Side-chain changes in an antibody Fv against an alphaproteobacterial biotin-binding protein

The most distinctive residue of this site is a loop leucine, a hydrophobic side chain on a surface crowded with glutamates. The target is a biotin-binding protein from Alphaproteobacteria, possibly just one domain of it. All structures and binding effects described here come from a prediction model, with none measured in a laboratory.

Target: MTDIMIPNLGNEISEAEITEWLVGIGEEVEEGDVVLLISTTKTALEIEAPVSGKISQINFSEGDLVQIGDVVGQIE

Starting antibody: VH: QVQLVQSGAEVKKPGASVKVSCKAFGYTFTDGKIHWVRQAPGQGLEWVGWIYPKQGITRYAQKFQGRVTMTRDTSISTAYMELSRLRSDDTAVYYCARSPRKTLRVPDSWGQGTMVTVSS VL: DIQMTQSPSSVSASVGDRVTIACQASQYISKKLNWYQQRPGKAPQLLIYAASKLGSGVPSRFSGSGSGTDFTLTINSLQPEDFATYYCQQYAFEGSTFGGGTKLEIK

Folding the sequences together gives this model.
Amino acid sequence: MTDIMIPNLGNEISEAEITEWLVGIGEEVEEGDVVLLISTTKTALEIEAPVSGKISQINFSEGDLVQIGDVVGQIE
Amino acid sequence: QVQLVQSGAEVKKPGASVKVSCKAFGYTFTDGKIHWVRQAPGQGLEWVGWIYPKQGITRYAQKFQGRVTMTRDTSISTAYMELSRLRSDDTAVYYCARSPRKTLRVPDSWGQGTMVTVSS
Amino acid sequence: DIQMTQSPSSVSASVGDRVTIACQASQYISKKLNWYQQRPGKAPQLLIYAASKLGSGVPSRFSGSGSGTDFTLTINSLQPEDFATYYCQQYAFEGSTFGGGTKLEIK
């Protein structure tokens, strides 16, 4: 079981908006697949699956604000 | 079946701007990403940036920050790249390429290219 | 910035030969590497993604391997249509960066 986490966004930026989940619960993914798109005031970021497996949890919805270190989903 | 059709060749003078179009066929335009890559004559490939058409979100290579703007019109499934303050070393073939929703970092379908010539 | 070094810059080979092309990253990129084929006057075409996965419709004589910083593309039993330029591309850092290319010529 592996957490999908919000990475460091830069020294001046501590939060981002969930723009789009590209996968859903139960979907198989491979390590390095882009699973989530987030936006800051300055740029967009693509969040990758840290491991191969099945998406077991999604904890935030599109439009939600998230912060550095938040666990936004899980892979099993 | 995926096809990207780009606008025709352009000849520009230094200091001008150019806008290249890329019309998408054979897939849902908002289900993926459009990359822009250029190739100077006799040279290798150089990434310019990408646009995610659903939201219009962009990312540019640092070399092009401040000179490039990528846009799209989802109603006609078309992406655009505009490069301003052109220099002779911007002479290149400009490609658009699509990456599918599941593999957003893998451009798997490429347009035919648009030659942009900047003559002094 | 990350540098992608391809070797050799060109190679001559005959139909039926086995050819290996190398790509080296200046920083660790895991398996975040694509390979493309570009025939003269044509757009690039995807061959390999994620270091080792075949693109759609790509013949099985193409294979990729490697992880970290050292990657190879292998073409078994060259065909006439394989004479082209090959590029690697990393996507771990700052969008993407391409190697300088390897031109494969008929001997």

Numbering runs sequentially along each chain, without an antibody scheme. The leucine is target Leu22, initially touched by heavy-chain Arg101 and Leu104 of CDR-H3. Heavy-chain CDR-H2 lies against target Thr19, Glu20, Leu37, Ala44 and Glu46, while light-chain Lys32 and Lys53 pair with target Glu48 and Glu30, respectively. Each variant is built on the best design so far and compared with it.

1. Heavy-chain Trp50Leu + Arg105Asn is predicted to be tolerated, with no real gain or loss. In CDR-H2, Leu50 gives up the tryptophan's packing against target Glu46. In CDR-H3, Asn105 hydrogen-bonds to target Glu46 but loses the arginine's salt bridges to target Glu46 and Glu48 and its contact with Val34. The pose shifts, and the contacts do not explain why these losses cost so little. The starting design stays.

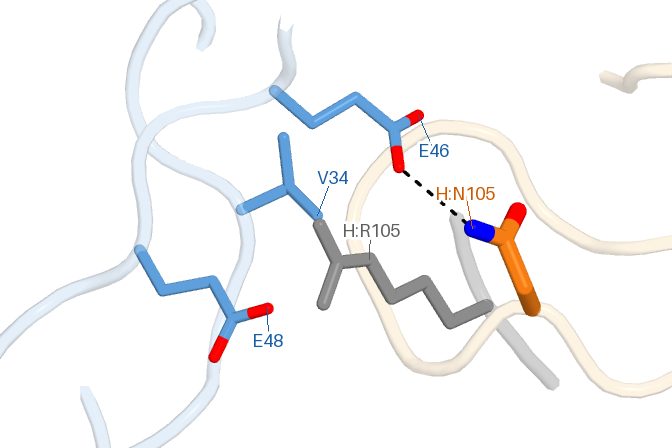
Heavy-chain Arg105Asn near target Val34, Glu46 and Glu48, with the old side chain gray, the new one orange and target residues blue. Dashes in these pictures mark polar contacts in a single prediction; a bond that most other predictions lack is treated as absent in the text.

2. Heavy-chain Thr103Lys is predicted to be strongly advantageous. The threonine in CDR-H3 has no lasting contact, whereas lysine forms salt bridges with target Glu30 and Asp33 and rests against the latter. Its flexible, positively charged side chain probably suits an acidic loop that threonine cannot reach. The change is carried forward.

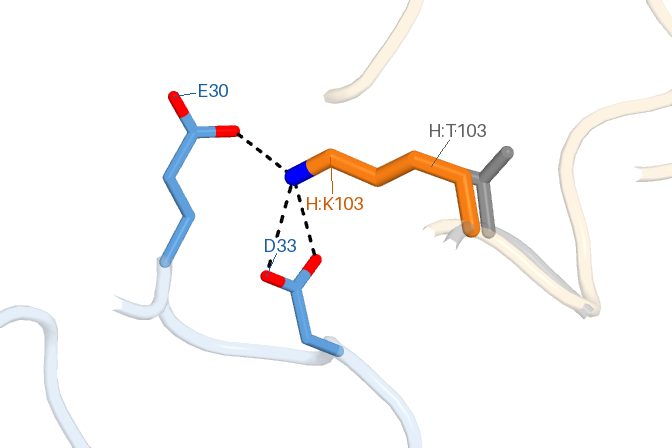
Heavy-chain Thr103Lys with target Glu30 and Asp33.

3. The pair heavy-chain Lys33Phe + Gln55Ile is predicted to be advantageous. In CDR-H1, position 33 trades a salt bridge with target Glu46 for packing against target Leu22 and Leu37, and heavy-chain Tyr52 now meets that Leu22 too. In CDR-H2, Ile55 only grazes target Thr19 and Glu20, to which glutamine hydrogen-bonds. Covering the leucines plausibly outweighs the lost polar contacts, though neither change is isolated here. Both are kept.

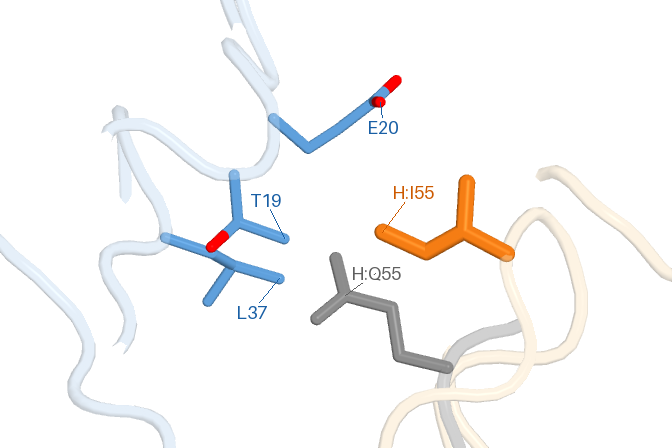
Heavy-chain Gln55Ile with target Thr19, Glu20 and Leu37.

4. Heavy-chain Lys54Ser + Arg101Lys is predicted to be damaging. Serine loses the packing and salt bridge that Lys54 in CDR-H2 makes with target Glu20. Lys101 pairs with that glutamate and still touches target Leu22, but lacks the arginine's current bonds to the Leu22 backbone and target Glu27. Either change could be responsible, and neither is kept.

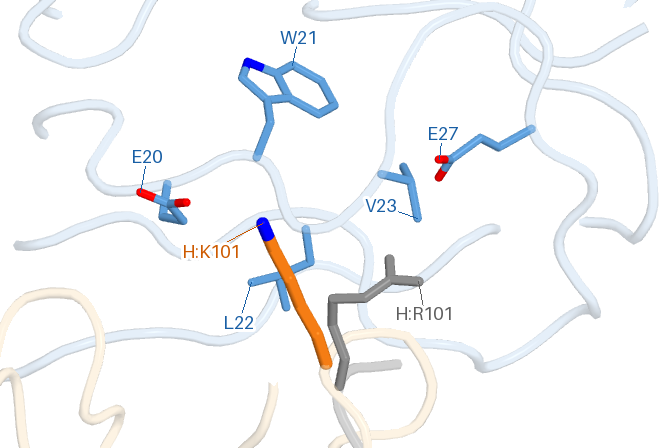
Heavy-chain Arg101Lys with target Glu20, Leu22 and Glu27.

5. On its own, heavy-chain Phe33Leu is predicted to be severely damaging. Phenylalanine lies against target Leu22 and Leu37, while leucine merely brushes target Glu46. Hydrophobicity alone therefore seems insufficient, and the ring's broad face is probably what spans both target leucines. Phe33 stays.

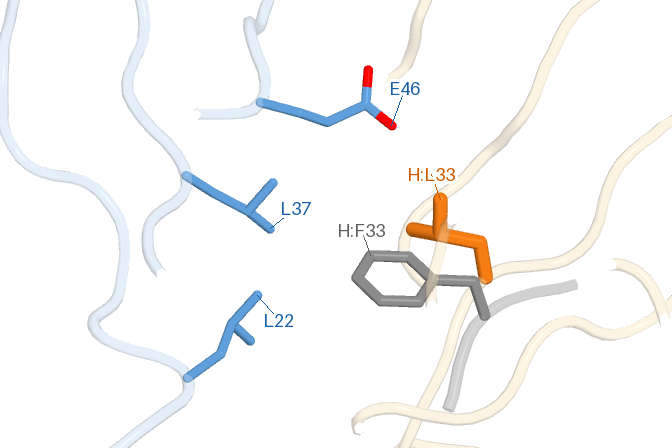
Heavy-chain Phe33Leu with target Leu22, Leu37 and Glu46.

6. Combining heavy-chain Arg59Tyr + Lys102Tyr is predicted to be damaging. Tyr59 in CDR-H2 loses the arginine's bonds to target Glu46 and the Ala44 backbone. In CDR-H3, Lys102 lies along target Val23 and Asp33, pairs with Glu27, and hydrogen-bonds to the target backbone at Glu28 and Val34. Tyr102 only skims target Asp33, suggesting that a bulky neutral ring fits this acidic niche poorly, although the two effects cannot be separated. The pair is dropped.

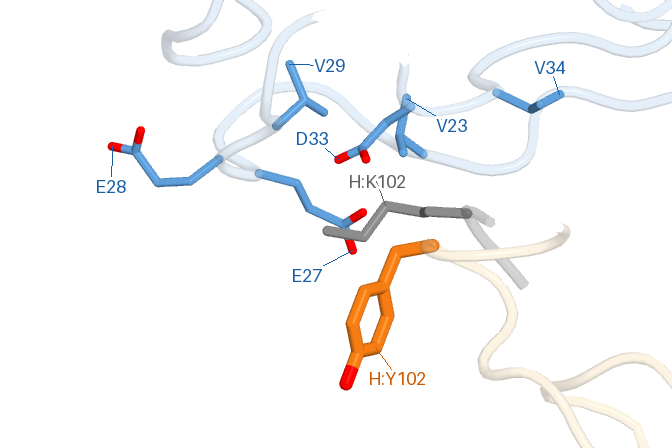
Heavy-chain Lys102Tyr with target Val23, Glu27, Glu28, Asp33 and Val34.

7. Heavy-chain Tyr52Ile + Ile55Leu is predicted to be severely damaging. Tyr52 in CDR-H2 covers target Glu20, Leu22 and Leu37, but isoleucine scarcely reaches Leu37, and heavy-chain Phe33 loses its hold on that leucine too. Position 55 stays at the fringe of target Thr19 and Glu20 either way, so the missing ring is the likelier cause. Neither change is retained.

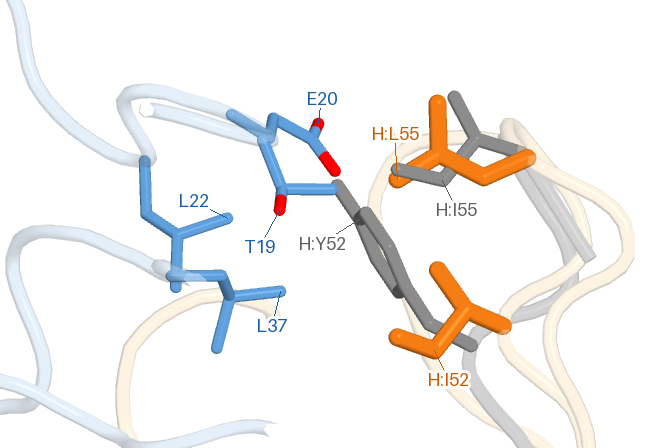
Heavy-chain Tyr52Ile + Ile55Leu with target Thr19, Glu20, Leu22 and Leu37.

8. The single change heavy-chain Trp50Pro is predicted to be damaging. By now the tryptophan only grazes target Ala44, and proline makes no stable contact. Farther away, heavy-chain Lys102 loses its hydrogen bonds to the target backbone. Since leucine is tolerated here in variant 1, albeit in another context, proline's backbone constraint may matter more than the lost ring. Trp50 remains.

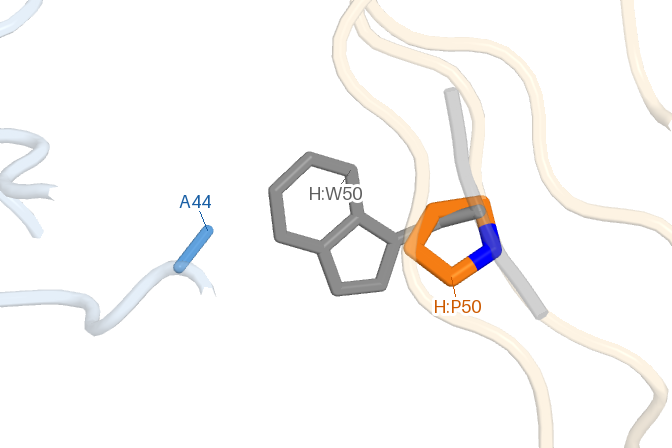
Heavy-chain Trp50Pro with target Ala44.

9. Heavy-chain Lys102Arg is predicted to be tolerated, leaving the design about level. Arginine preserves the contact with target Val23, the salt bridge to Glu27 and the backbone bonds at Glu28 and Val34, and adds a salt bridge to target Asp33. Meanwhile heavy-chain Phe33 and Tyr52 slip off target Leu22, perhaps offsetting that gain. Either long cation seems to fit, and lysine stays.

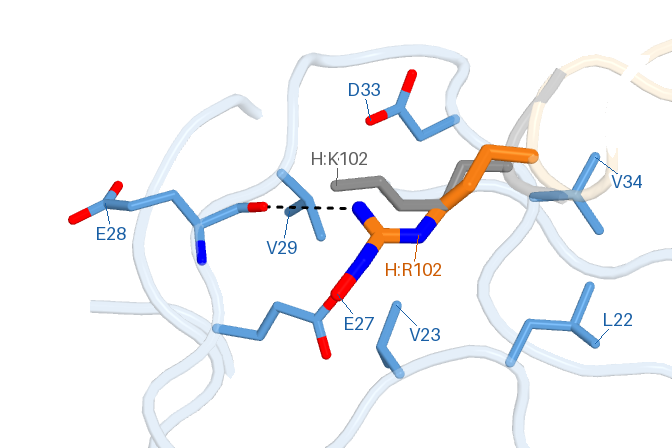
Heavy-chain Lys102Arg with target Val23, Glu27, Glu28, Asp33 and Val34.

10. Together, heavy-chain Tyr52Trp + light-chain Tyr49His are predicted to be severely damaging. Beforehand, Tyr52 sits against target Glu20, Leu22 and Leu37, and the framework Tyr49 lightly touches target Glu30. The variant cannot be placed reliably on the target, so there are no new contacts to interpret. Tryptophan may be too bulky, but that is conjecture. Both changes are discarded.

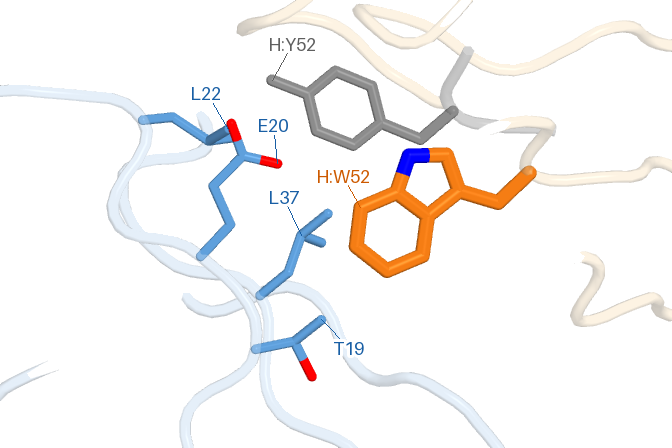
Heavy-chain Tyr52Trp with target Thr19, Glu20, Leu22 and Leu37.

11. Heavy-chain Arg101Phe + Lys103Asn is predicted to be severely damaging. Phe101 still leans on target Leu22, but without the hydrogen bond to its backbone or the salt bridge to target Glu27. Asn103 lets go of target Glu30 and Asp33. Removing two positive charges opposite this acidic stretch probably accounts for the result, and the pair is set aside.

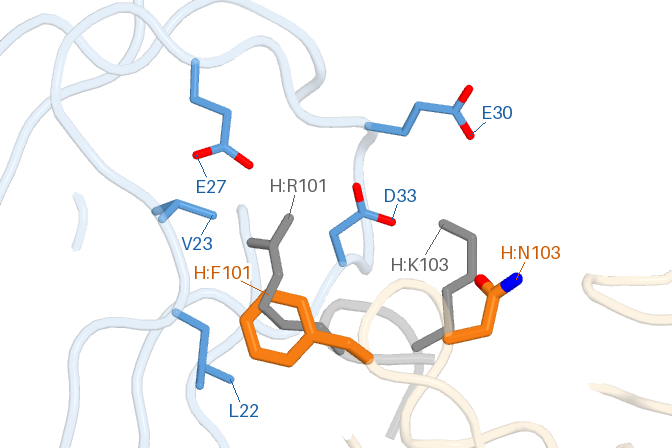
Heavy-chain Arg101Phe + Lys103Asn with target Leu22, Glu27, Glu30 and Asp33.

12. In CDR-L2, light-chain Lys53Asp is predicted to be severely damaging. In the best design so far, the lysine only brushes target Glu30 and Glu31, and aspartate makes no persistent contact. Little direct contact is lost, but a negative charge near those glutamates probably repels them. Heavy-chain Lys102 also loses its packing against target Asp33 and its backbone bond with target Val34. Lys53 is retained.

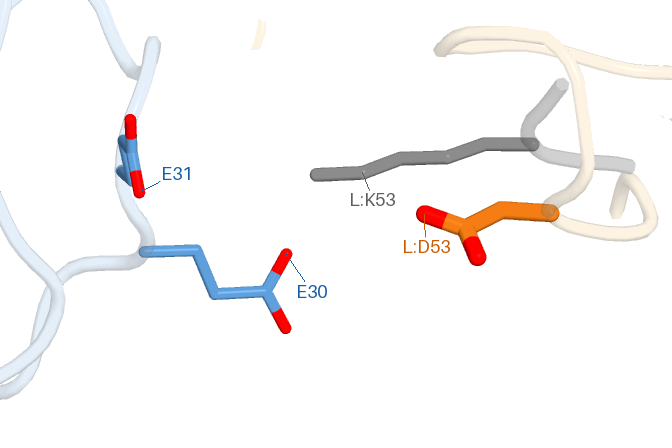
Light-chain Lys53Asp with target Glu30 and Glu31.

13. Taken alone, heavy-chain Arg101Tyr is predicted to be severely damaging. Tyrosine keeps a hydrogen bond to the target Leu22 backbone but loses the packing there and the salt bridge to target Glu27. Light-chain Lys32 also parts from target Glu48. The hydrogen bond apparently cannot replace arginine's combination of charge and fit, so Arg101 stays.

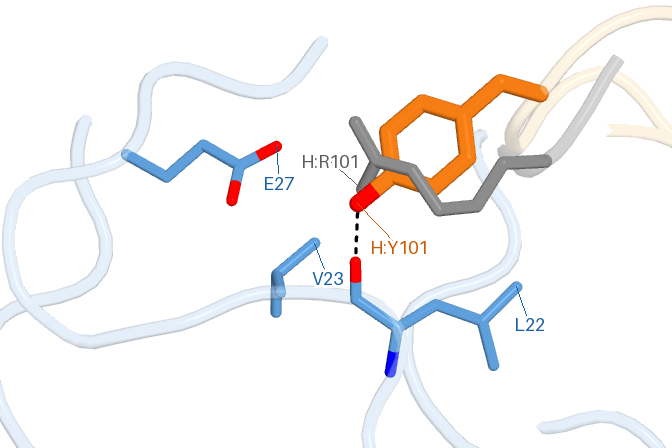
Heavy-chain Arg101Tyr with target Leu22, Val23 and Glu27.

14. Heavy-chain Tyr52Leu + Ile57Asn is predicted to be severely damaging. Leu52 makes only glancing contact with target Glu20, Leu22 and Leu37, where tyrosine sits closely. Position 57, also in CDR-H2, is marginal near target Leu37 and Ala44 both before and after. As in variant 7, this points to the lost tyrosine without isolating it. Neither change goes forward.

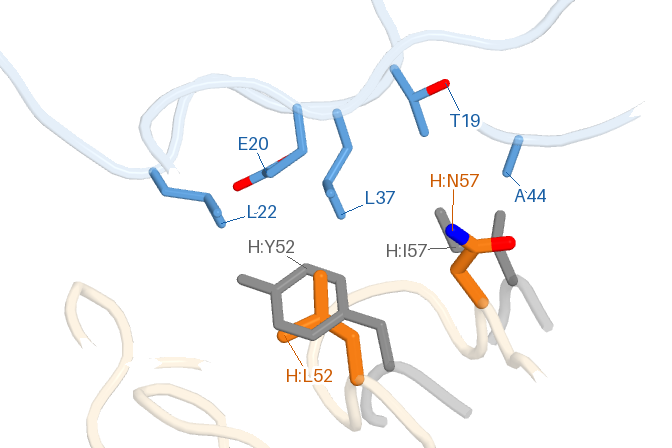
Heavy-chain Tyr52Leu + Ile57Asn with target Glu20, Leu22, Leu37 and Ala44.

15. The combination heavy-chain Ile55Ser + Lys103Arg is predicted to be damaging. Serine loses the isoleucine's faint contact with target Thr19 and Glu20. Arg103 keeps the positive charge yet fails to hold target Glu30 and Asp33, and heavy-chain Lys102 loses contacts with target Val23 and Glu28. The broader guanidinium group may fit less well than lysine's amine, though Ser55 could contribute. The pair is dropped.

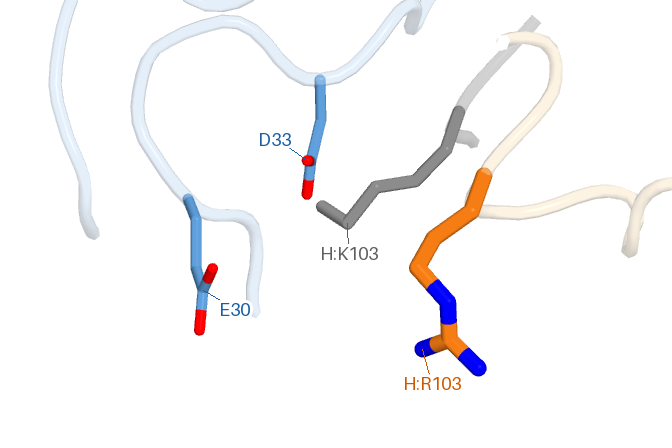
Heavy-chain Lys103Arg with target Glu30 and Asp33.

16. Heavy-chain Arg59Val is predicted to be advantageous. Arginine bonds to the target Ala44 backbone and pairs with target Glu46, whereas valine simply nestles against that alanine. Heavy-chain Lys102 also gains a salt bridge to target Asp33. A compact nonpolar contact may be worth more here than polar bonds that require ordering and desolvating an arginine. The change is kept.

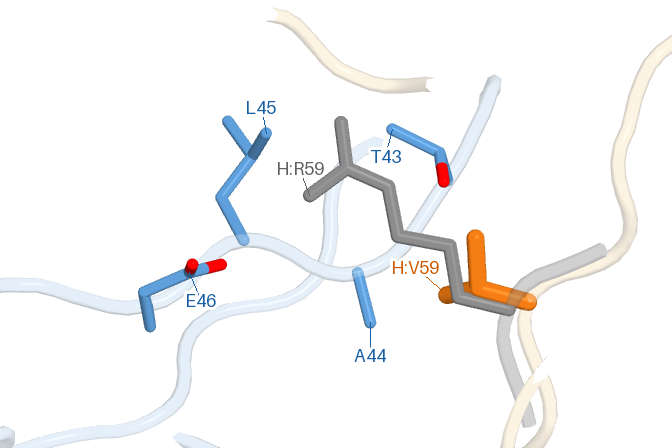
Heavy-chain Arg59Val with target Thr43, Ala44, Leu45 and Glu46.

The best design overall is variant 16, which carries heavy-chain Lys33Phe + Gln55Ile + Arg59Val + Thr103Lys. It is predicted to be far better than the start, and its interface is modelled with confidence.

Final antibody: VH: QVQLVQSGAEVKKPGASVKVSCKAFGYTFTDGFIHWVRQAPGQGLEWVGWIYPKIGITVYAQKFQGRVTMTRDTSISTAYMELSRLRSDDTAVYYCARSPRKKLRVPDSWGQGTMVTVSS VL: DIQMTQSPSSVSASVGDRVTIACQASQYISKKLNWYQQRPGKAPQLLIYAASKLGSGVPSRFSGSGSGTDFTLTINSLQPEDFATYYCQQYAFEGSTFGGGTKLEIK

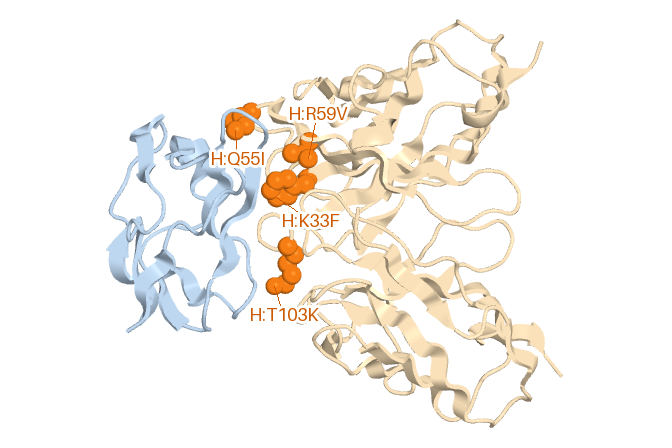
The whole final complex, with the target pale blue, the antibody pale orange and side chains that differ from the start as orange spheres.

The predictions favor aromatic cover for the target's leucines, surrounded by positive charge. Heavy-chain Phe33 and Tyr52 lie over target Leu22 and Leu37, and the small hydrophobic Val59 suits target Ala44. In CDR-H3, the preference is for arginine at 101 against target Leu22 and Glu27, lysine or arginine at 102 by target Glu27 and Asp33, and lysine at 103 for target Glu30 and Asp33. Heavy-chain Lys54 and Arg105 and light-chain Lys32 and Lys53 complete the rim at target Glu20, Glu46, Glu48 and Glu30, respectively, although Arg105 appears replaceable.

The predictions disfavor aliphatic replacements for the rings at heavy-chain 33 and 52, aromatics at 101 or 102, proline at 50, and an acid at light-chain 53. The warnings for 52 and 102 rest on paired changes. Nor does every salt bridge need preserving: those from heavy-chain 33 and 59 to target Glu46 both give way to nonpolar packing in designs predicted to bind better.